Variants of a minibinder against a clostridial DUF4351 domain-containing protein

The surface this binder covers is helical. Along one stretch of the target, glycines and aliphatic side chains lie among glutamates and lysines, and a later stretch adds a methionine, a valine and several polar residues. The target is a DUF4351 domain-containing protein from Clostridia, or possibly one domain of it.

Target sequence: METACQMNNCFSKCFKEKLLNTELGFLIKQEGVKEGIKEAILILLLKKADTLPDDIYNSIMNQENQSTLMEWVRLVSETQNMEQIRKVINGK

Starting binder, 68 residues: MTEEQRKEIINIIAEWTGEMPEYVVDNFRRDLGVEDSDDEDVLILAYGYSDGYSPYARSRIKKIIEEM

The predicted pose of the binder on its target:
């Protein structure tokens, strides 16, 4: 749960830096980064296509391996071929 | 994304990270390993990595992205 630091940007940054120097802070950062990466992938895909097939959406949302998500980030940001992207993300 | 939107996002990230605005995109492109991505895509990825550090900054950037 965030505290009063979230309500003040300067305090929020300082408080989070102290929290991230602990084991719990490291785990919180990892979970937030994975969810942020998923959101970024979805945004990039929607720039390439006006709609997103449910299979691609579910595959992205169900992926929990950060290394795999980063591979998908590179694929989506650097590739224009939606069929190639779909094959890689769905594992086919 | 307009040039004005891009510069606004860059300034928010610079304030959040303490980086100089002119280095924001290049630093993220290198750190994320997306050397062939354009600046807009790099900034969207930087937004993805901002979760958990500054909810205020993330909210401001998200609003700009939603206007694209």
């Amino acid at each position: 749960m965030e505290t009063a630091c979230q309500m003040n940007n300067c305090f929020s940054k300082c408080f989070k830096e102290k929290l991230l120097n602990t084991e719990l802070g490291f785990l919180i950062k990892q979970e937030g980064v994975k969810e942020g990466i998923k959101e970024a992938i979805l945004i990039l895909l929607l720039k390439k296509a006006d709609t997103l097939p449910d299979d691609i959406y579910n595959s992205i949302m169900n992926q929990e391996n950060q290394s795999t998500l980063m591979e998908w980030v590179r694929l989506v940001s650097e590739t224009q071929n939606m069929e190639q992207i779909r094959k890689v993300i769905n594992g086919k | 994304m307009t040039e004005e939107q891009r510069k606004e996002i860059i300034n928010i990230i610079a304030e959040w990270t303490g980086e100089m605005p002119e280095y924001v995109v290049d630093n993220f492109r290198r750190d994320l390993g997306v050397e062939d991505s354009d600046d807009e895509d790099v900034l969207i990825l930087a937004y993805g990595y901002s979760d958990g550090y500054s909810p205020y900054a993330r909210s401001r950037i998200k609003k700009i992205i939603e206007e694209m």

All the structures and binding effects described here are computed, so however plausible they look, they are predictions and not measurements.

The starting binder makes most of its contacts through its third helix. The loop before that helix runs past target Arg74, Ser77 and Glu78, and the fourth helix reaches target Glu39 and Ile43. Each variant is made from the best design so far, the current lead, and compared with it.

The first variant combines D51K and R58Y. Binder Asp51, in the third helix, rests against target Gly32, while Arg58, in the fourth, forms a salt bridge with target Glu39. According to the prediction, the pair makes the binder far better at holding the target, and both mutations are carried forward. Lys51 lies along target Gly32, Glu35 and Gly36 and pairs its charge with Glu35, while Tyr58 leans on Glu39 and hydrogen-bonds to it. Elsewhere, binder Leu32 gains a backbone hydrogen bond to target Arg74 and binder Tyr53 meets target Val33, although the binder's Val34, Ile44 and Leu45 lose some packing. Lysine plausibly suits this acidic patch better than aspartate, but this variant cannot divide the credit between the mutations.

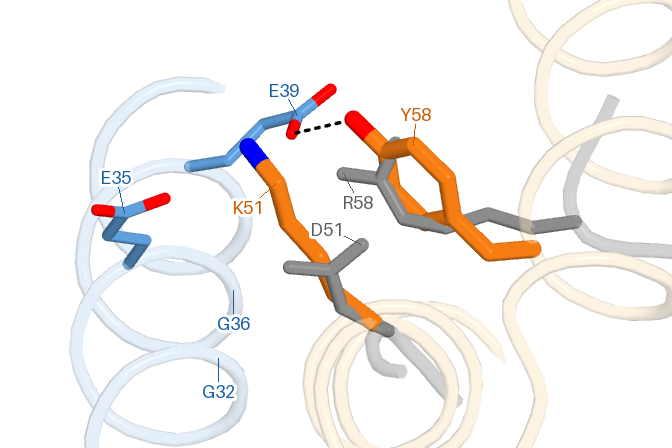
D51K and R58Y beside target Gly32, Glu35, Gly36 and Glu39, with old side chains in gray, new ones in orange and target residues in blue. Throughout, dashed lines are the polar contacts of just the one model drawn; the text counts only contacts that most of the models share.

L32W and L45E come together. Binder Leu32, in the second helix, makes the backbone hydrogen bond to target Arg74, and Leu45, in the third, touches target Val73. Predicted binding strength for this variant is far lower than for the current lead. The binder cannot be placed reliably, so there are no new contacts to read. A carboxylate against a nonpolar patch is a likely cost, though the bulky tryptophan could also be responsible.

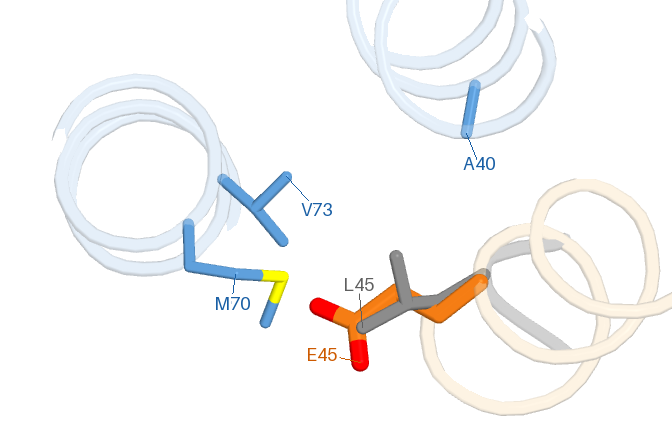
L45E laid onto the earlier design's pose, with target Ala40, Met70 and Val73.

G52F adds a ring to the binder's third helix, where Gly52 only grazes target Lys29, Gly32 and Val33. Relative to the current lead, the mutation is predicted to be detrimental to binding, and it is dropped. Phe52 does settle against those residues, but binder Lys51 loses its contact with target Gly32 and binder Leu32 loses its hydrogen bond to target Arg74. The ring may be wedging apart surfaces that glycine allows to sit close.

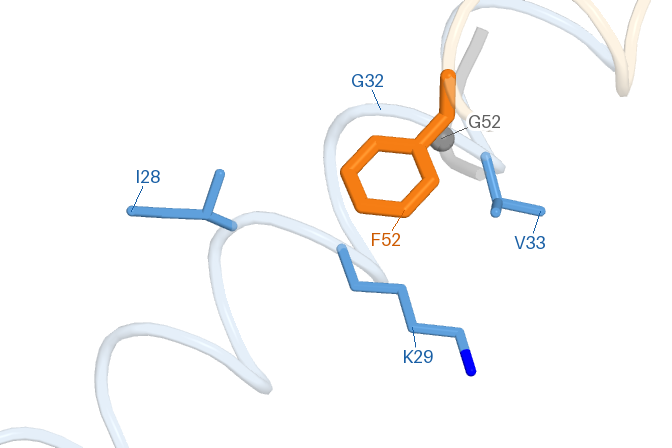
G52F with target Ile28, Lys29, Gly32 and Val33.

Y58K replaces the binder tyrosine that lies against target Glu39 and hydrogen-bonds to it. The prediction has this binder holding the target far less well, and it yields no trustworthy arrangement of the complex. Lysine could in principle pair with the glutamate, so the result suggests that an opposite charge cannot stand in for the tyrosine's ring and hydroxyl.

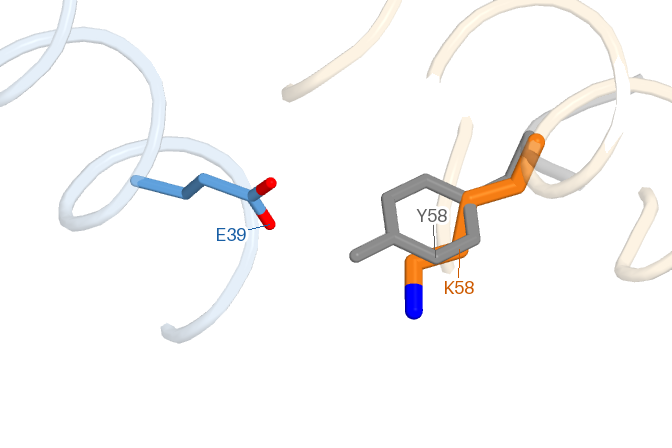
Y58K laid onto the earlier design's pose, with target Glu39.

I44N and Y53W both alter the third helix. Binder Ile44 sits among target Ala40, Ile43 and Leu44, and binder Tyr53 covers target Lys29 and Val33. Computed binding seems far weaker than for the current lead, and the binder's position is uncertain. Asparagine would bring a polar amide into a hydrophobic cluster, which is a reasonable explanation, but its effect cannot be separated from that of the larger ring at position 53.

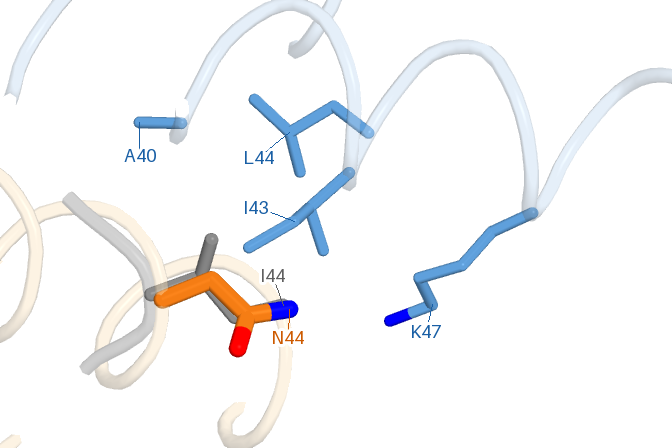
I44N with target Ala40, Ile43, Leu44 and Lys47.

Y47E changes a third-helix tyrosine that hydrogen-bonds to target Glu39 and lies across both that residue and Ile43. The mutation is expected to be highly detrimental to binding, and the current lead stands. Glu47 keeps none of those interactions and puts its negative charge near Glu39. Lost packing and repulsion between the carboxylates probably both contribute.

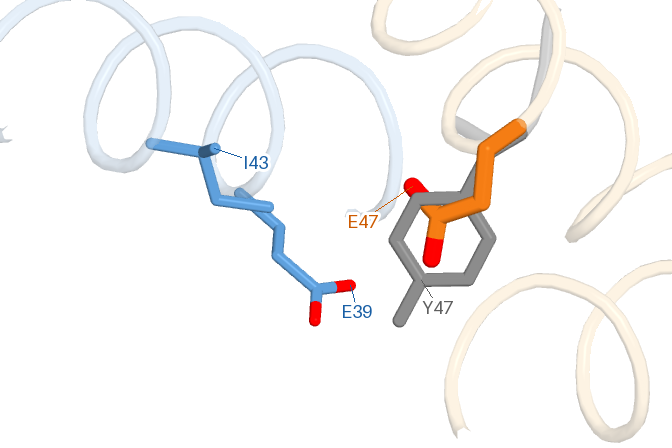
Y47E with target Glu39 and Ile43.

I65L moves a branch point in the binder's fourth helix, where Ile65 contacts target Ile43. According to the prediction, the binder is about as good at holding the target as before, and the mutation is not kept. Leu65 only brushes Ile43, while binder Asp41 picks up a contact with target Ser77. Either the changes offset each other or close packing at position 65 matters little.

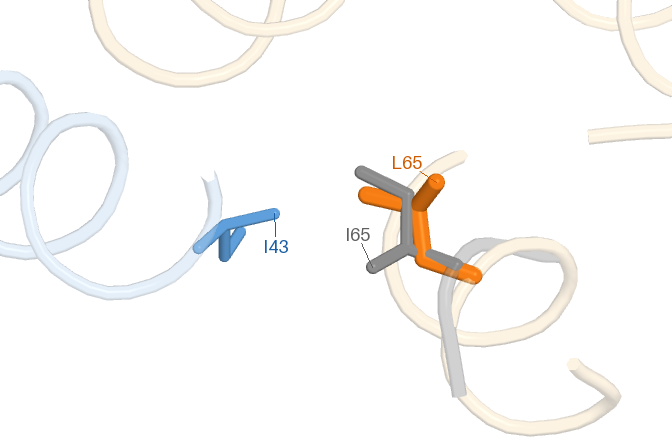
I65L with target Ile43, the old binder laid onto the new pose.

Y58R restores the starting arginine while keeping Lys51, removing the tyrosine's packing and hydrogen bond with target Glu39. Modelled binding strength is far lower than for the current lead, so Tyr58 stays. Arg58 forms the salt bridge with Glu39 again, but apparently that is a poor substitute. This variant isolates position 58 and, together with Y58K, suggests that a rigid ring with a hydrogen-bond donor serves better here than a flexible cation, at least when Lys51 is present.

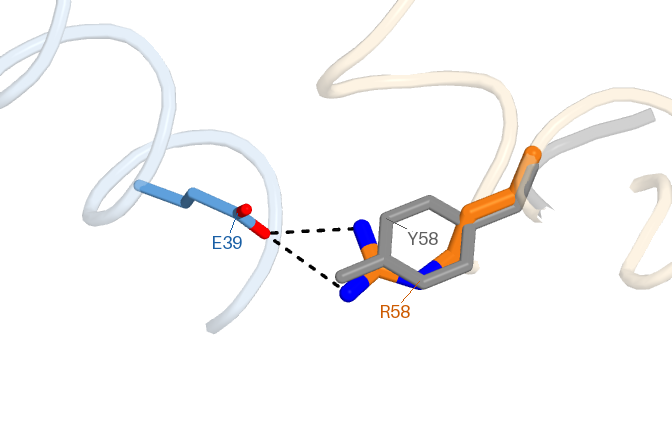
Y58R with target Glu39.

D36G removes a side chain from the loop before the third helix, where binder Asp36 presses against the similarly charged target Glu78. The mutation is predicted to benefit binding, and this variant becomes the current lead. Binder Gly36 makes a backbone hydrogen bond to Glu78, and binder Asp41 now touches target Ser77. Relief of charge repulsion is the simplest reading, though glycine's conformational freedom may also help the loop settle.

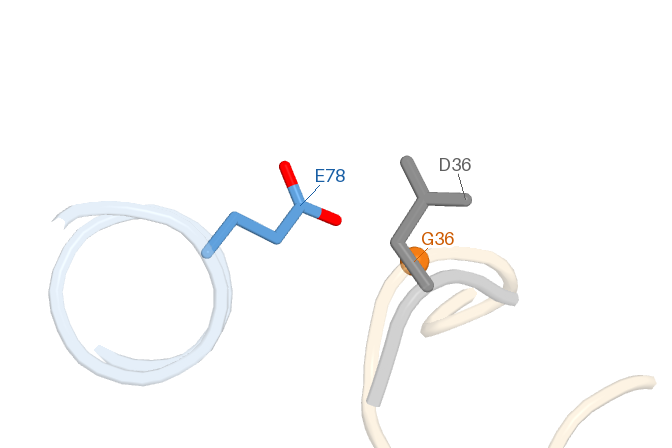
D36G with target Glu78.

L45R changes binder Leu45, which in the current lead nestles against target Met70 and Val73. In the prediction, it makes the binder far worse at holding the target, and no dependable binding mode emerges. Variants with either charge at this position have now fared badly, and this time there is no second mutation to share the blame. The site probably needs a nonpolar side chain.

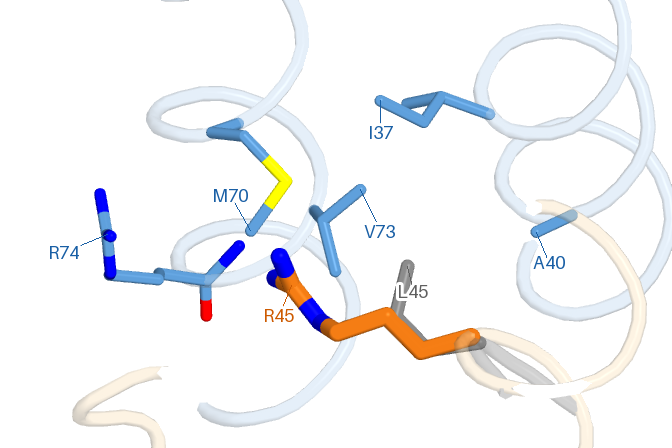
L45R laid onto the earlier design's pose, with target Ile37, Ala40, Met70, Val73 and Arg74.

L32D is paired with I44W. Binder Leu32 has its backbone hydrogen bond to target Arg74, and binder Ile44 fits against target Ala40, Ile43 and Leu44. Predicted binding falls far below that of the current lead, with the complex too uncertain to interpret. Tryptophan may be too large for the isoleucine's space, or aspartate may unsettle the second helix. Since both positions have changed only in double mutants, neither explanation is established.

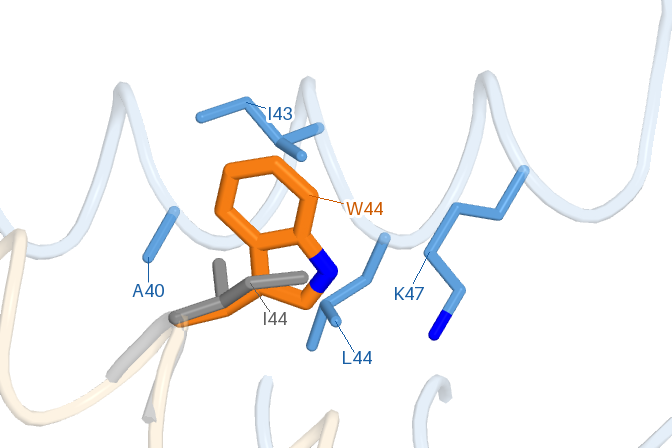
I44W laid onto the earlier design's pose, with target Ala40, Ile43, Leu44 and Lys47.

S37M replaces a serine in the binder's loop that hydrogen-bonds to target Ser77. Relative to the current lead, it is expected to be beneficial for binding, and it is carried forward. Met37 gives up the hydrogen bond but lies against both Ser77 and Val73 of the target. A small polar contact that competes with water may be worth less than a flexible nonpolar side chain that reaches the hydrophobic patch.

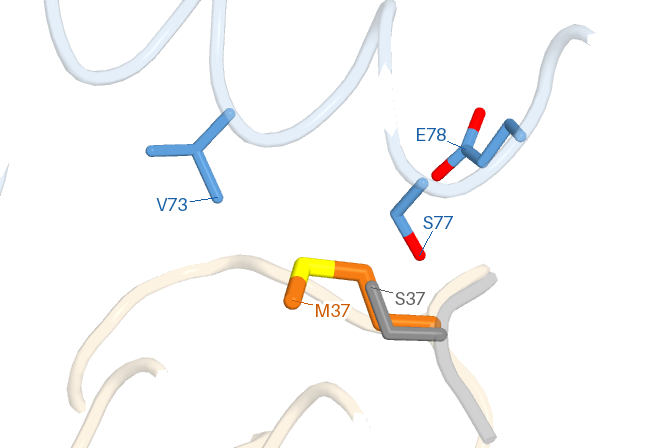
S37M with target Val73, Ser77 and Glu78.

Y49I shortens a third-helix residue whose ring spans target Val33, Ile37 and Met70. The prediction leaves the binder essentially no better or worse at holding the target, and Tyr49 is retained. Ile49 keeps only the contact with Ile37, while binder Lys51 regains a salt bridge to target Glu35 that is absent from the current lead's model. That may compensate, or the ring's wider reach may simply add little.

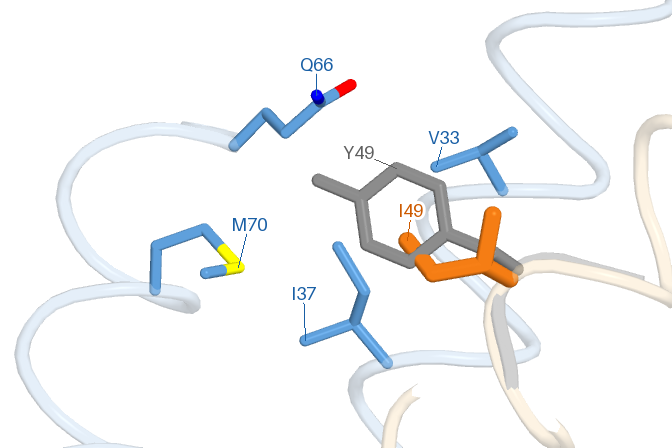
Y49I with target Val33, Ile37, Gln66 and Met70.

G36D and G48A give side chains to two binder glycines. In the current lead, binder Gly36 only skims target Glu78, and Gly48, in the third helix, sits lightly against the target's Gly32, Val33, Gly36 and Ile37. Computed binding strength seems far lower than for the current lead, and the binder finds no convincing position. Aspartate at 36 was less favorable before but still allowed a defined complex, which casts suspicion on Ala48. Even a methyl group may crowd helices that approach so closely, although G48A is not tested alone.

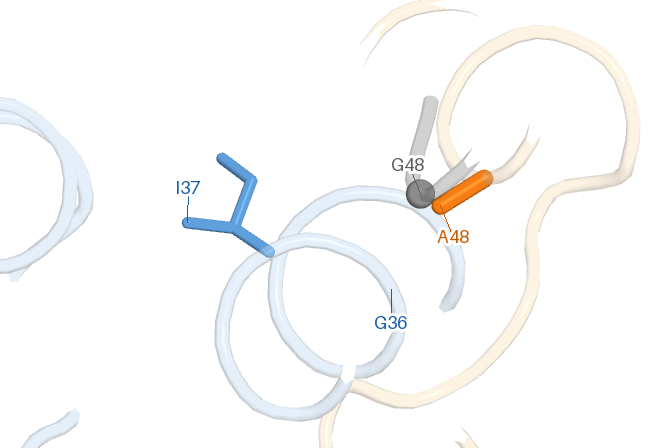
G48A laid onto the earlier design's pose, with target Gly36 and Ile37.

Y49V puts a small branched side chain in place of the binder ring that covers target Val33, Ile37 and Met70. It is predicted to be roughly neutral for binding, and the current lead is unchanged. Val49 makes only glancing contact with Val33 and Ile37. Taken with Y49I, this suggests that the tyrosine contributes less than its broad footprint implies.

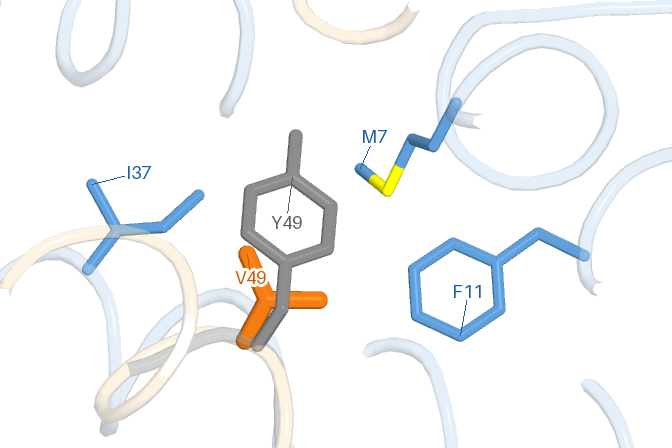
Y49V with target Met7, Phe11 and Ile37, the old binder laid onto the new pose.

L45F enlarges the binder leucine that sits against target Met70 and Val73. According to the prediction, it makes the binder worse at holding the target, so Leu45 stays. Phe45 keeps the same partners, but binder Tyr49 loses contact with target Ile37 and Met70. Because trimming Tyr49 costs little, those losses may not explain the result by themselves, and they could instead signal a poorer fit of the helix around the larger ring. The milder penalty than with arginine is consistent with a site that prefers nonpolar side chains of moderate size.

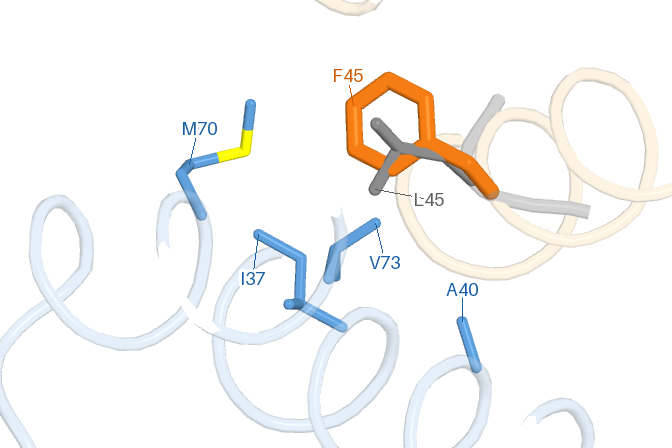
L45F with target Ile37, Ala40, Met70 and Val73.

The best design overall carries D36G, S37M, D51K and R58Y. It is predicted to bind far better than the starting design, and its interface is modelled with confidence.

Final binder: MTEEQRKEIINIIAEWTGEMPEYVVDNFRRDLGVEGMDDEDVLILAYGYSKGYSPYAYSRIKKIIEEM

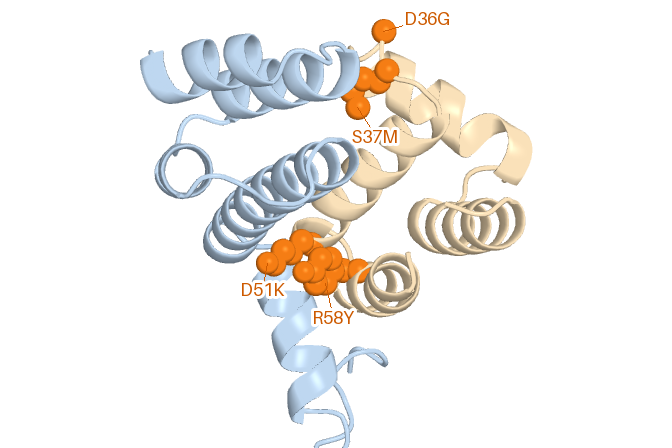
The whole final complex, with the target in pale blue, the binder in pale orange and the side chains that differ from the start as orange spheres.

The predictions favor a binder whose third helix lies close to the target and presents medium-sized aliphatic side chains: Ile44 against target Ala40, Ile43 and Leu44, and Leu45 against target Met70 and Val73. Charge or extra bulk is best avoided at both, with the firmer evidence at 45. Glycine is preferred to a large ring at binder position 52, and it is probably needed at 48. Position 49 tolerates smaller nonpolar residues, and 65 accepts leucine.

Around target Glu39, the predictions favor tyrosines at binder positions 47 and 58, each combining packing with a hydrogen bond. An acid at 47 or a flexible cation at 58 is strongly disfavored. In the final model, binder Lys51 and Lys62 also form salt bridges with Glu39, and binder Glu40 and Asp41 pair with target Lys47, although no variant isolates those contributions.

Along the loop, binder Leu32 and Gly33 make backbone hydrogen bonds to target Arg74. Here the predictions favor glycine at binder position 36, which keeps negative charge away from target Glu78, and methionine at 37, which extends the nonpolar contact onto target Val73.